Scientist: Which surface of the target, a DUF2383 domain-containing protein from Sphingomonadaceae, does this 68-residue minibinder cover? Here are the sequences.

Target: MFENENGSLTVLKTLTDTLADSVNGYRDAAQHVEAAEFRQLFTQLGDDRNQALSDLKAEVARLGGSVDSDGSTLGYLHQRWLDFKASVTGRDDKAIIDEVERGEDYLKDKFETALNADSLDPATRAPIERAYASVRQGHDRVRDLKHSLEGQSVGG

Starting binder: SLSEEEREFVREAYRIYDEMYDLIREFKEKVEENPTEEGEEELREKEAKFKRIIDFIIRKYREFRERQ

Predicted structure:
């Protein structure tokens, strides 16, 4: 039974599942978005999230654990739903970007919850903080791109 | 584009999805905080039901498109 002594592995399992969902989400968004600059950004962010995932899997291995996360069931169903929405509305880059931002908010919240857990081993906290920094940077880049679209629409 | 019947179906489908997704996400978080075999089994049952509803929505929408 995992208790406070194994809290780090429990936290890492949740984060690796969520990161795997993020990688899958970016891959899917890159396939659906029409504008080349968005496709390039989403591909790069998917790679960044995959790097963060690899880094946390290495920490799981350092702790003697094992995780083989391809994502969560709920994440998979959400991805099927996004594919459905794309088929209903056609390709709508703004709608795709809005859903990416929603997923980024969820991922960011999961990391913040994990970093507030008092049960984290100090050595495990460091790699989680580094991954969180990467998550925040991606979140900000998506937000900035969305604002640029809104400015472009107003400016014409 | 979409007929009025299709638009009503899509609107209802979006509402159902959002409500179920939020409820299942909240339940999953509770199971993660306090894992038990009973809670994990209930989560799997909720996820299976959600999958069947999503499959139904997708199939019905495809039927609308095939009629056009």
């Amino acid at each position: 039974m995992f208790e406070n002594e194994n809290g780090s592995l429990t936290v890492l399992k949740t984060l690796t599942d969520t990161l795997a969902d993020s990688v899958n989400g970016y891959r899917d968004a890159a396939q659906h978005v029409e504008a080349a600059e968005f496709r390039q950004l989403f591909t790069q962010l998917g790679d960044d999230r995959n790097q963060a995932l690899s880094d946390l899997k290495a920490e799981v291995a350092r702790l003697g654990g094992s995780v083989d996360s391809d994502g969560s069931t709920l994440g998979y169903l959400h991805q099927r739903w996004l594919d459905f929405k794309a088929s209903v509305t056609g390709r709508d880059d703004k709608a795709i970007i809005d859903e990416v931002e929603r997923g980024e908010d969820y991922l960011k919240d999961k990391f913040e919850t994990a970093l507030n857990a008092d049960s984290l081993d100090p050595a495990t906290r460091a790699p989680i903080e580094r991954a969180y920094a990467s998550v925040r940077q991606g979140h900000d880049r998506v937000r900035d791109l969305k604002h640029s679209l809104e400015g472009q629409s107003v400016g014409g | 584009s979409l007929s009025e019947e299709e638009r009503e179906f899509v609107r209802e489908a979006y509402r159902i999805y959002d409500e179920m997704y939020d409820l299942i996400r909240e339940f999953k978080e509770k199971v993660e905080e306090n894992p038990t075999e009973e809670g994990e089994e209930e989560l799997r049952e909720k996820e299976a039901k959600f999958k069947r509803i999503i499959d139904f929505i997708i199939r019905k929408y495809r039927e609308f498109r095939e009629r056009q």

Colleague: Mainly one helical face. The binder's first two helices lie against a largely nonpolar strip formed by the target's Leu74, Leu77, Trp81, Phe84 and Val88, with its His78, Arg80 and Lys110 offering polar partners. All structures and binding outcomes here are computed, and none has been checked by experiment. Each variant is compared with the parent, the best design so far.

Scientist: What does Tyr17Ile/Glu32Thr do to the binder?

Colleague: Predicted binding is essentially unchanged. Ile17 keeps tyrosine's contact with the target's Trp81 but cannot hydrogen-bond to its His78, and Thr32 gives up a salt bridge to its Lys110. New contacts, from binder Glu29 to Lys110 and binder Ile54 to Trp81, may compensate. The starting design remains the parent.

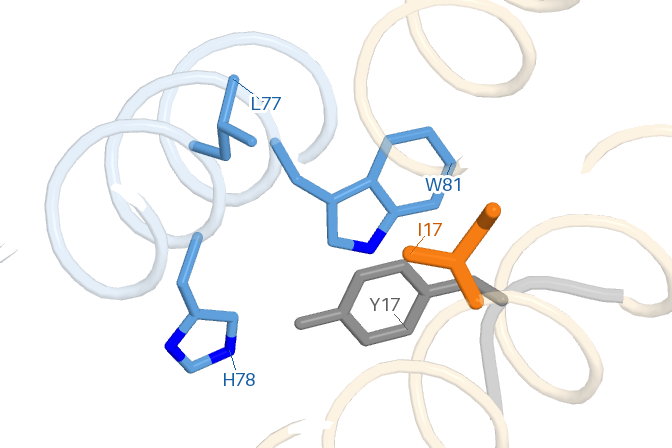
Tyr17Ile near the target's Leu77, His78 and Trp81, with the old side chain gray, the new one orange and target residues blue. Each close-up shows one of several predicted models, with close polar atoms joined by dashes; the text goes by what most predictions agree on, which may be fewer bonds.

Scientist: How about Lys51Tyr, on the second helix?

Colleague: It is predicted to impair binding. Lysine rests against the target's Leu77, close to the like-charged Arg80. Tyrosine removes that charge, keeps Leu77 and also reaches the target's Tyr76. That looks favorable, so the contacts leave the loss unexplained. Lysine stays.

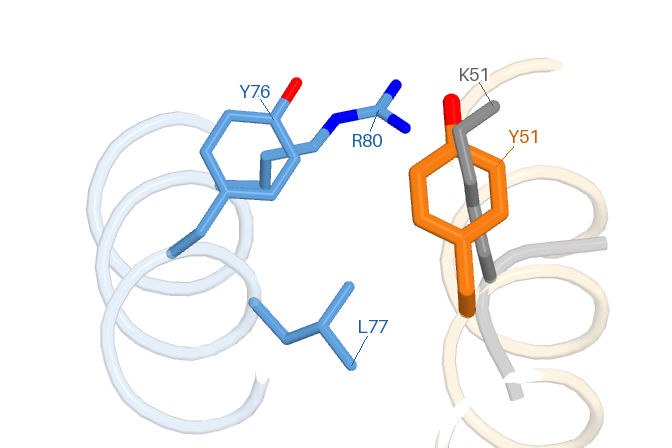
Lys51Tyr with the target's Tyr76, Leu77 and Arg80.

Scientist: And reversing a charge with Asp55Arg?

Colleague: Predicted binding stays about level. Aspartate forms a salt bridge with the target's Arg80, whereas arginine finds no lasting partner. The bridge apparently contributes little, as is common for ion pairs exposed to water. The parent stands.

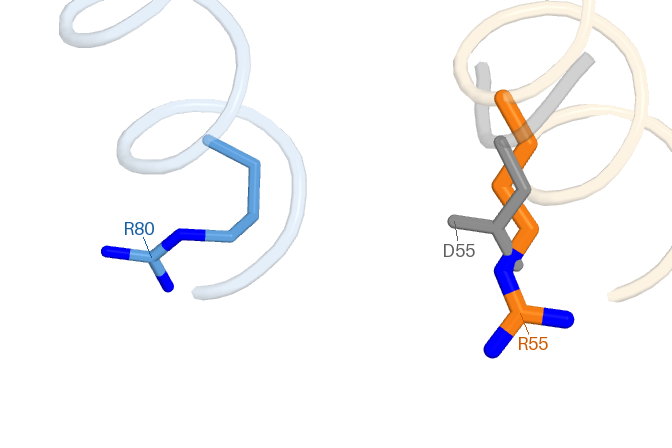
Asp55Arg beside the target's Arg80.

Scientist: What happens with Glu47Leu?

Colleague: There is no appreciable change in predicted binding. Glutamate lies against the target's Thr73, and leucine touches both Thr73 and Leu74. The extra nonpolar contact brings no evident gain and is not carried forward.

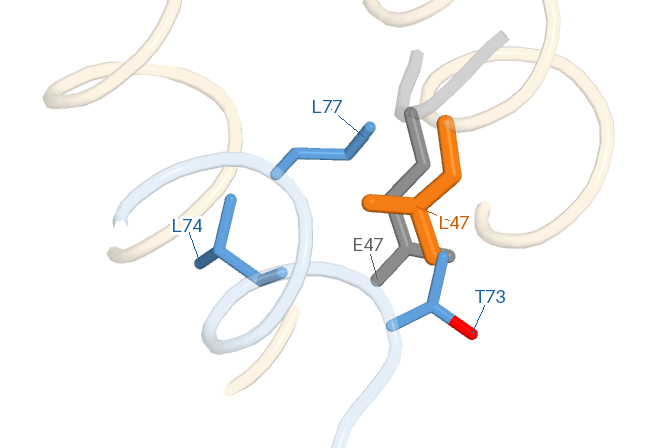
Glu47Leu with the target's Thr73, Leu74 and Leu77.

Scientist: Suppose the acid at 55 is lengthened, with Asp55Glu?

Colleague: Predicted binding is much the same, so aspartate stays. Despite keeping the charge, glutamate loses the bridge to the target's Arg80. Meanwhile, binder Tyr14 gains contact with the target's Phe84, and binder Tyr21 loses contact with its His78. Both substitutions at 55 suggest the bridge is dispensable.

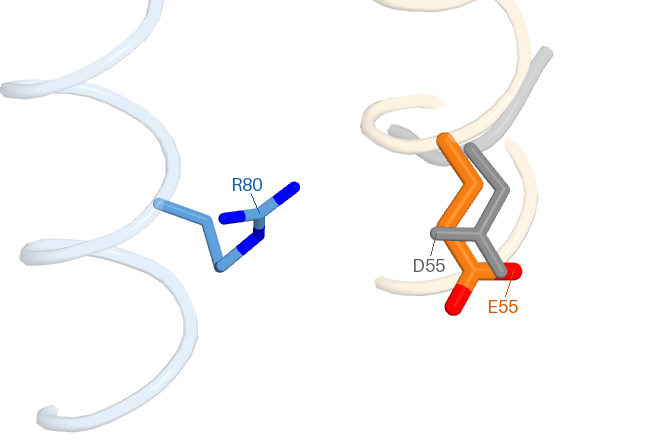
Asp55Glu next to the target's Arg80.

Scientist: What about Glu32Tyr?

Colleague: It leaves predicted binding about where it was. The salt bridge to the target's Lys110 goes, but tyrosine settles against its Lys13 and Asp17, hydrogen-bonding to the latter. Binder Lys28 also pairs with that aspartate. It looks like an even trade, and the parent is retained.

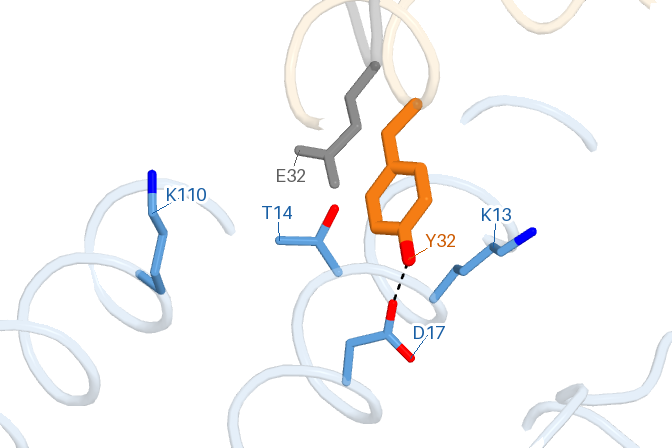
Glu32Tyr among the target's Lys13, Thr14, Asp17 and Lys110.

Scientist: And Glu29Gln, a turn earlier on that helix?

Colleague: Predicted binding is effectively unchanged. Glutamate only grazes the target's Tyr106 and Lys110, and glutamine grazes just Lys110. With so little contact, there is probably little to lose by removing the charge. The substitution is set aside.

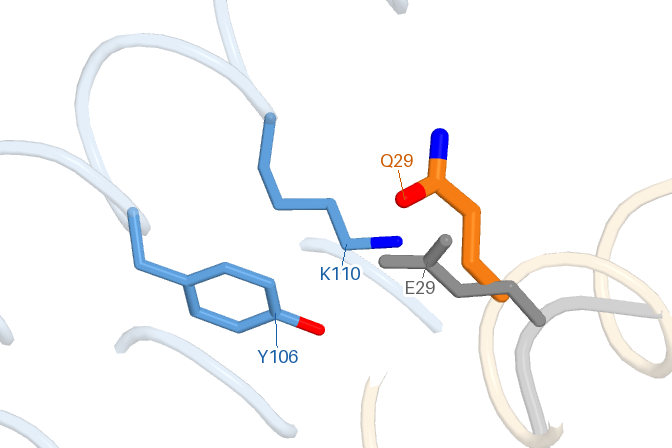
Glu29Gln near the target's Tyr106 and Lys110.

Scientist: What does Phe50Lys do?

Colleague: Predicted binding is sharply reduced. Phenylalanine covers the target's Leu74 and Leu77, while with lysine the binder cannot be placed reliably, so there are no new contacts to describe. Presumably a charged side chain is a poor replacement for a ring shielding two leucines. Phe50 stays.

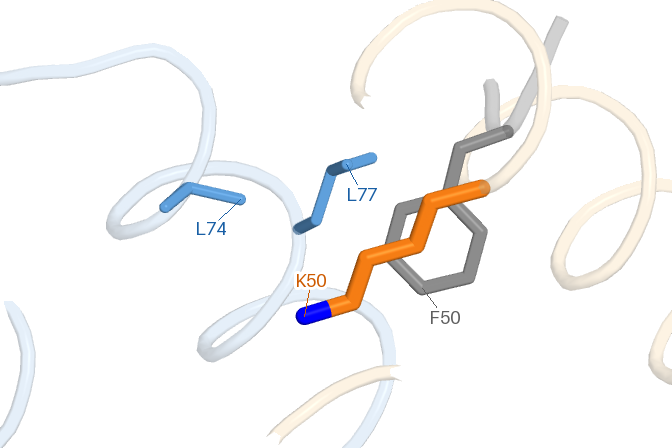
Phe50Lys with the target's Leu74 and Leu77.

Scientist: How does Glu32Lys fare?

Colleague: It is predicted to impair binding and is dropped. The bridge to the target's Lys110 gives way to glancing contacts with its Lys13 and Asp17. The threonine and tyrosine variants tolerate losing that bridge, so the likelier problem is a positive charge near two target lysines.

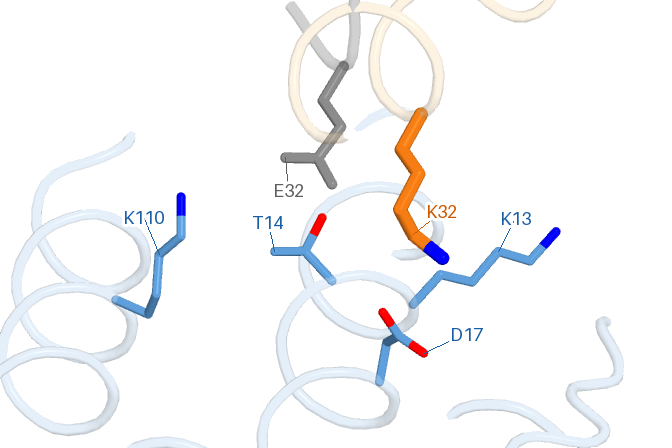
Glu32Lys amid the target's Lys13, Thr14, Asp17 and Lys110.

Scientist: What comes of Tyr21Phe/Arg25Gln?

Colleague: Predicted binding is improved, and this becomes the parent. Phe21 meets the target's Leu74 and His78 as tyrosine does, and Gln25 keeps arginine's contact with Leu74. Binder Lys28 gains a hydrogen bond to the target's Ser72, in a loop. Shedding a hydroxyl and a charge may make Leu74 easier to bury, but neither substitution can be credited alone.

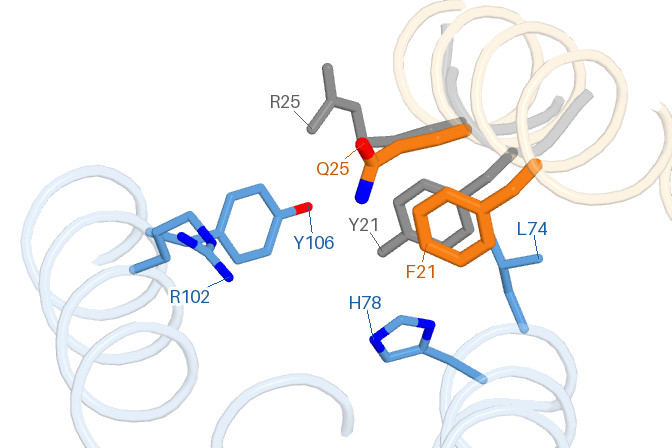
Tyr21Phe/Arg25Gln with the target's Leu74, His78, Arg102 and Tyr106.

Scientist: From that parent, what about Gln25Val?

Colleague: It reduces predicted binding. Valine touches the target's Tyr106 instead of Leu74, and the binder's Lys28 bond to Ser72 disappears, although its Asp18 gains a salt bridge to the target's Arg102. Arginine and glutamine both reach Leu74, so length may matter, and valine is also less suited to a helix. Gln25 stays.

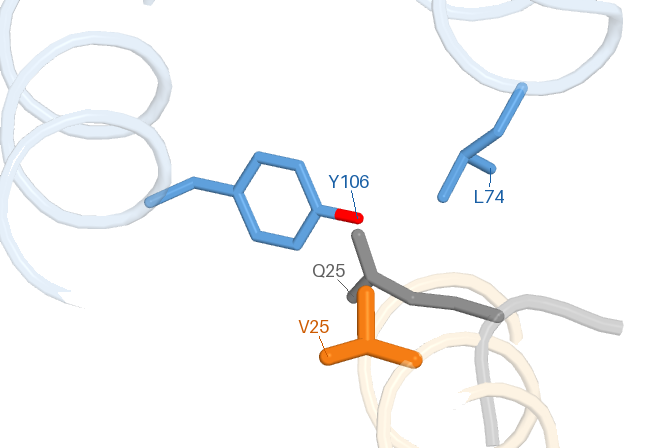
Gln25Val with the target's Leu74 and Tyr106.

Scientist: And removing the hydroxyl at 17, with Tyr17Phe?

Colleague: Predicted binding falls steeply, so tyrosine stays. The ring still contacts the target's Trp81 and lies against its His78, but the hydrogen bond to His78 is gone. That bond is a tempting explanation, yet the Ile17 variant lacks it too and holds level, albeit with another parent and a second substitution. The contacts do not fully account for this drop.

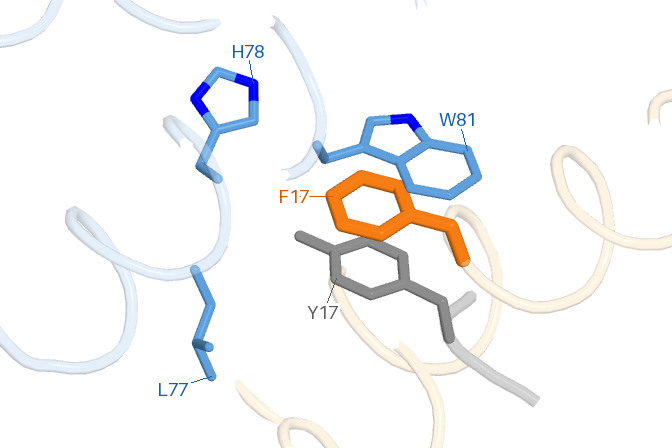
Tyr17Phe beside the target's Leu77, His78 and Trp81.

Scientist: What is the effect of Glu29His/Phe50Gln?

Colleague: The pair is predicted to impair binding severely and is discarded. His29 only brushes the target's Lys110, Gln50 keeps its Leu77 but loses Leu74, and binder Lys28 no longer bonds to Ser72. Given Phe50Lys, I suspect the loss of the ring, though this variant cannot separate the two substitutions.

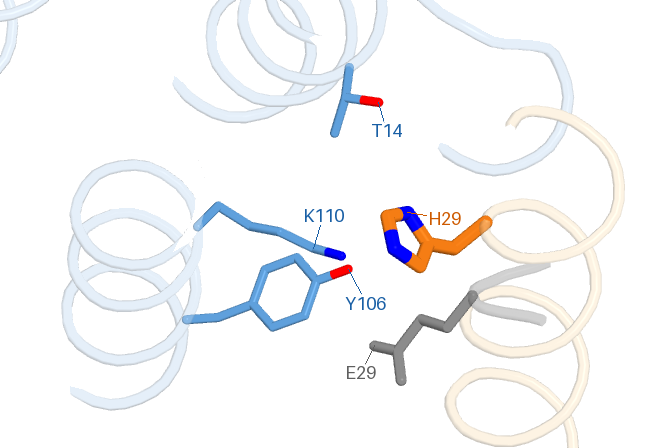
Glu29His near the target's Thr14, Tyr106 and Lys110.

Scientist: How about Tyr61Phe, further along the second helix?

Colleague: This is predicted to improve binding, and it joins the parent. Both rings sit against the target's Phe84 and Val88, so no new contact explains the gain. Plausibly, these nonpolar neighbors prefer a ring without a hydroxyl that needs water or a bonding partner.

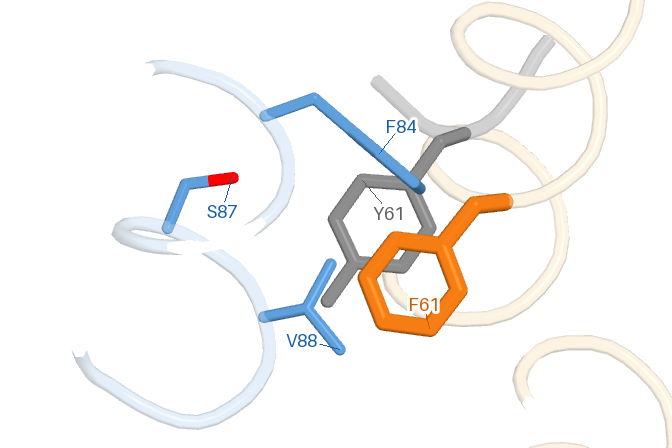
Tyr61Phe with the target's Phe84, Ser87 and Val88.

Scientist: And Glu47Asn/Phe61Trp?

Colleague: Predicted binding is reduced, so neither is kept. Asn47 still meets the target's Thr73, and Trp61 its Phe84 and Val88. Elsewhere, binder Tyr17 loses its packing against His78, and binder Lys28 its bond to Ser72. The larger ring may shift the binder, but asparagine, a poor helix former, could also be responsible.

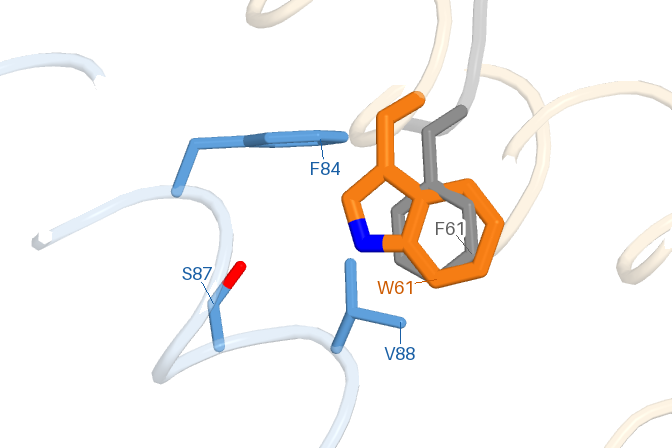
Phe61Trp with the target's Phe84, Ser87 and Val88.

Scientist: What about Leu2Ala, in the binder's opening loop?

Colleague: It weakens predicted binding. Leucine lightly touches the target's Val88, while alanine makes no persistent contact, and binder Tyr17 again loses its packing against His78. Leucine may help seat this end of the binder, though so faint a contact is thin evidence. Leu2 stays.

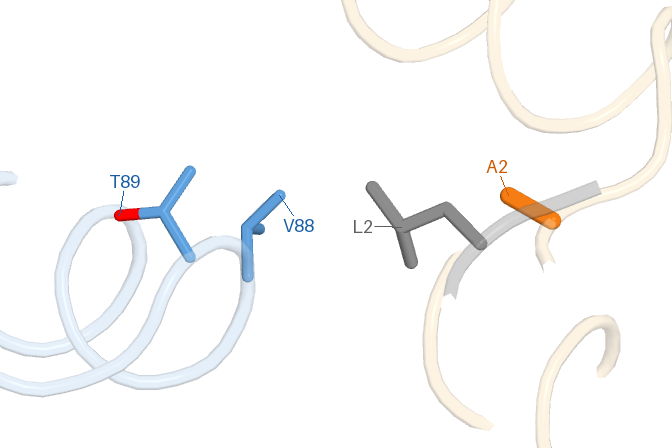
Leu2Ala near the target's Val88 and Thr89.

Scientist: How does Glu47Leu behave in the current parent?

Colleague: Once again, predicted binding hardly moves, and glutamate stays. Leucine adds the target's Leu74 to the existing Thr73 contact. Binder Lys28 loses its bond to Ser72 with no net cost, which suggests that bond is not essential.

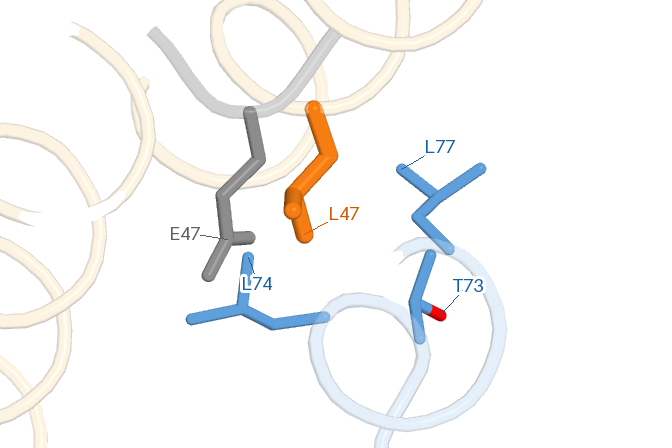
Glu47Leu alongside the target's Thr73, Leu74 and Leu77.

Scientist: And Ile54Val?

Colleague: Predicted binding is reduced. Isoleucine presses against the target's Leu77, while valine, one carbon smaller, merely skims its Arg80 and Trp81. Binder Tyr17, Gln25 and Lys28 also lose contacts with His78, Leu74 and Ser72, respectively. Underfilling this central spot seems to loosen the wider interface, so Ile54 stays.

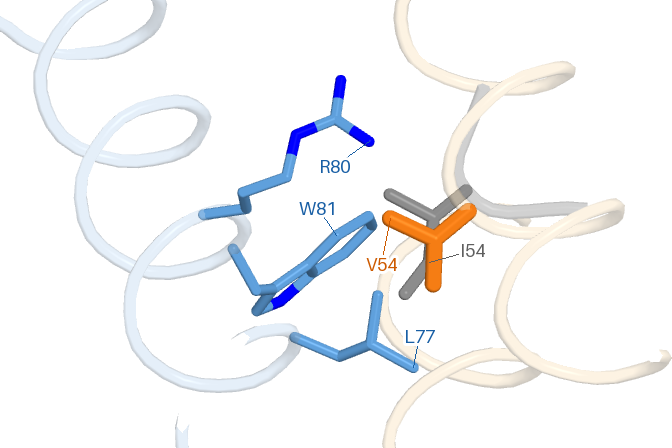
Ile54Val with the target's Leu77, Arg80 and Trp81.

Scientist: What does Glu29Asp do?

Colleague: It is predicted to improve binding and is carried forward. Where glutamate only grazes the target's Tyr106 and Lys110, aspartate nestles against Tyr106, hydrogen-bonds to it and forms a salt bridge with Lys110. The shorter side chain apparently holds its carboxylate where both can use it, outweighing the loss of binder Lys28's bond to Ser72.

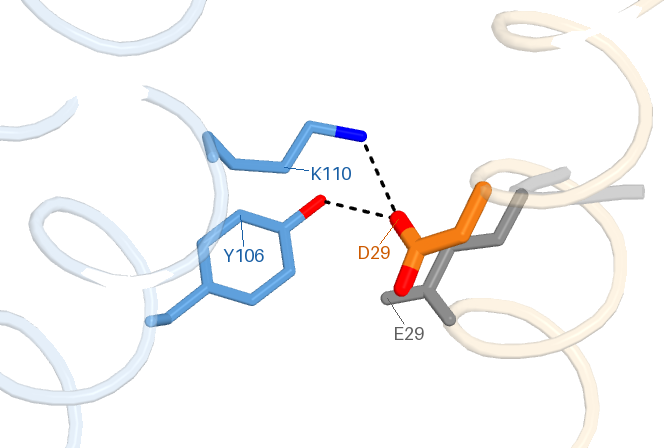
Glu29Asp with the target's Tyr106 and Lys110.

Scientist: Which design comes out best overall?

Colleague: The one carrying Tyr21Phe/Arg25Gln/Glu29Asp/Tyr61Phe. Its predicted binding is far better than the starting design's, and its interface is modelled with confidence.

Final binder: SLSEEEREFVREAYRIYDEMFDLIQEFKDKVEENPTEEGEEELREKEAKFKRIIDFIIRKFREFRERQ

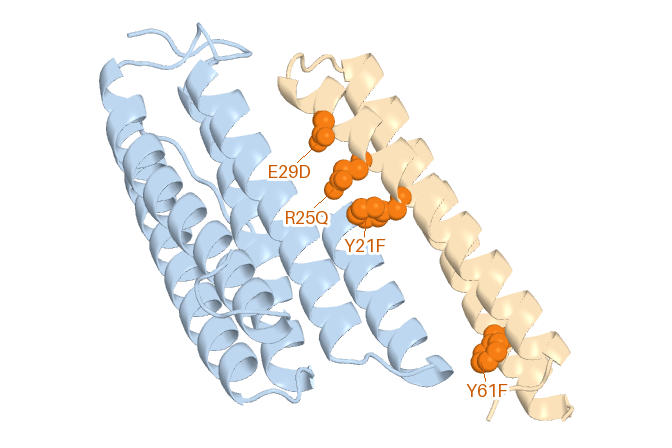
The whole final complex, with the target pale blue, the binder pale orange and side chains that differ from the start as orange spheres.

Scientist: So what does this target want from a binder?

Colleague: The predictions favor well-fitted nonpolar side chains along its helical strip. That means binder Phe50 and Ile54 over the target's Leu74 and Leu77, and binder Phe61 against its Phe84 and Val88, with Leu2 nearby. They also favor Tyr17 by the target's His78 and Trp81, and Phe21 together with Gln25 around its Leu74. On the polar flank, they favor a short acid at binder position 29, engaging the target's Tyr106 and Lys110.

Binder position 55 tolerates either charge, and leucine at 47 adds nothing evident. The things to avoid are a charged or probably any polar residue at 50, smaller side chains at 2 and 54, valine at 25, lysine at 32, tyrosine at 51 and phenylalanine at 17.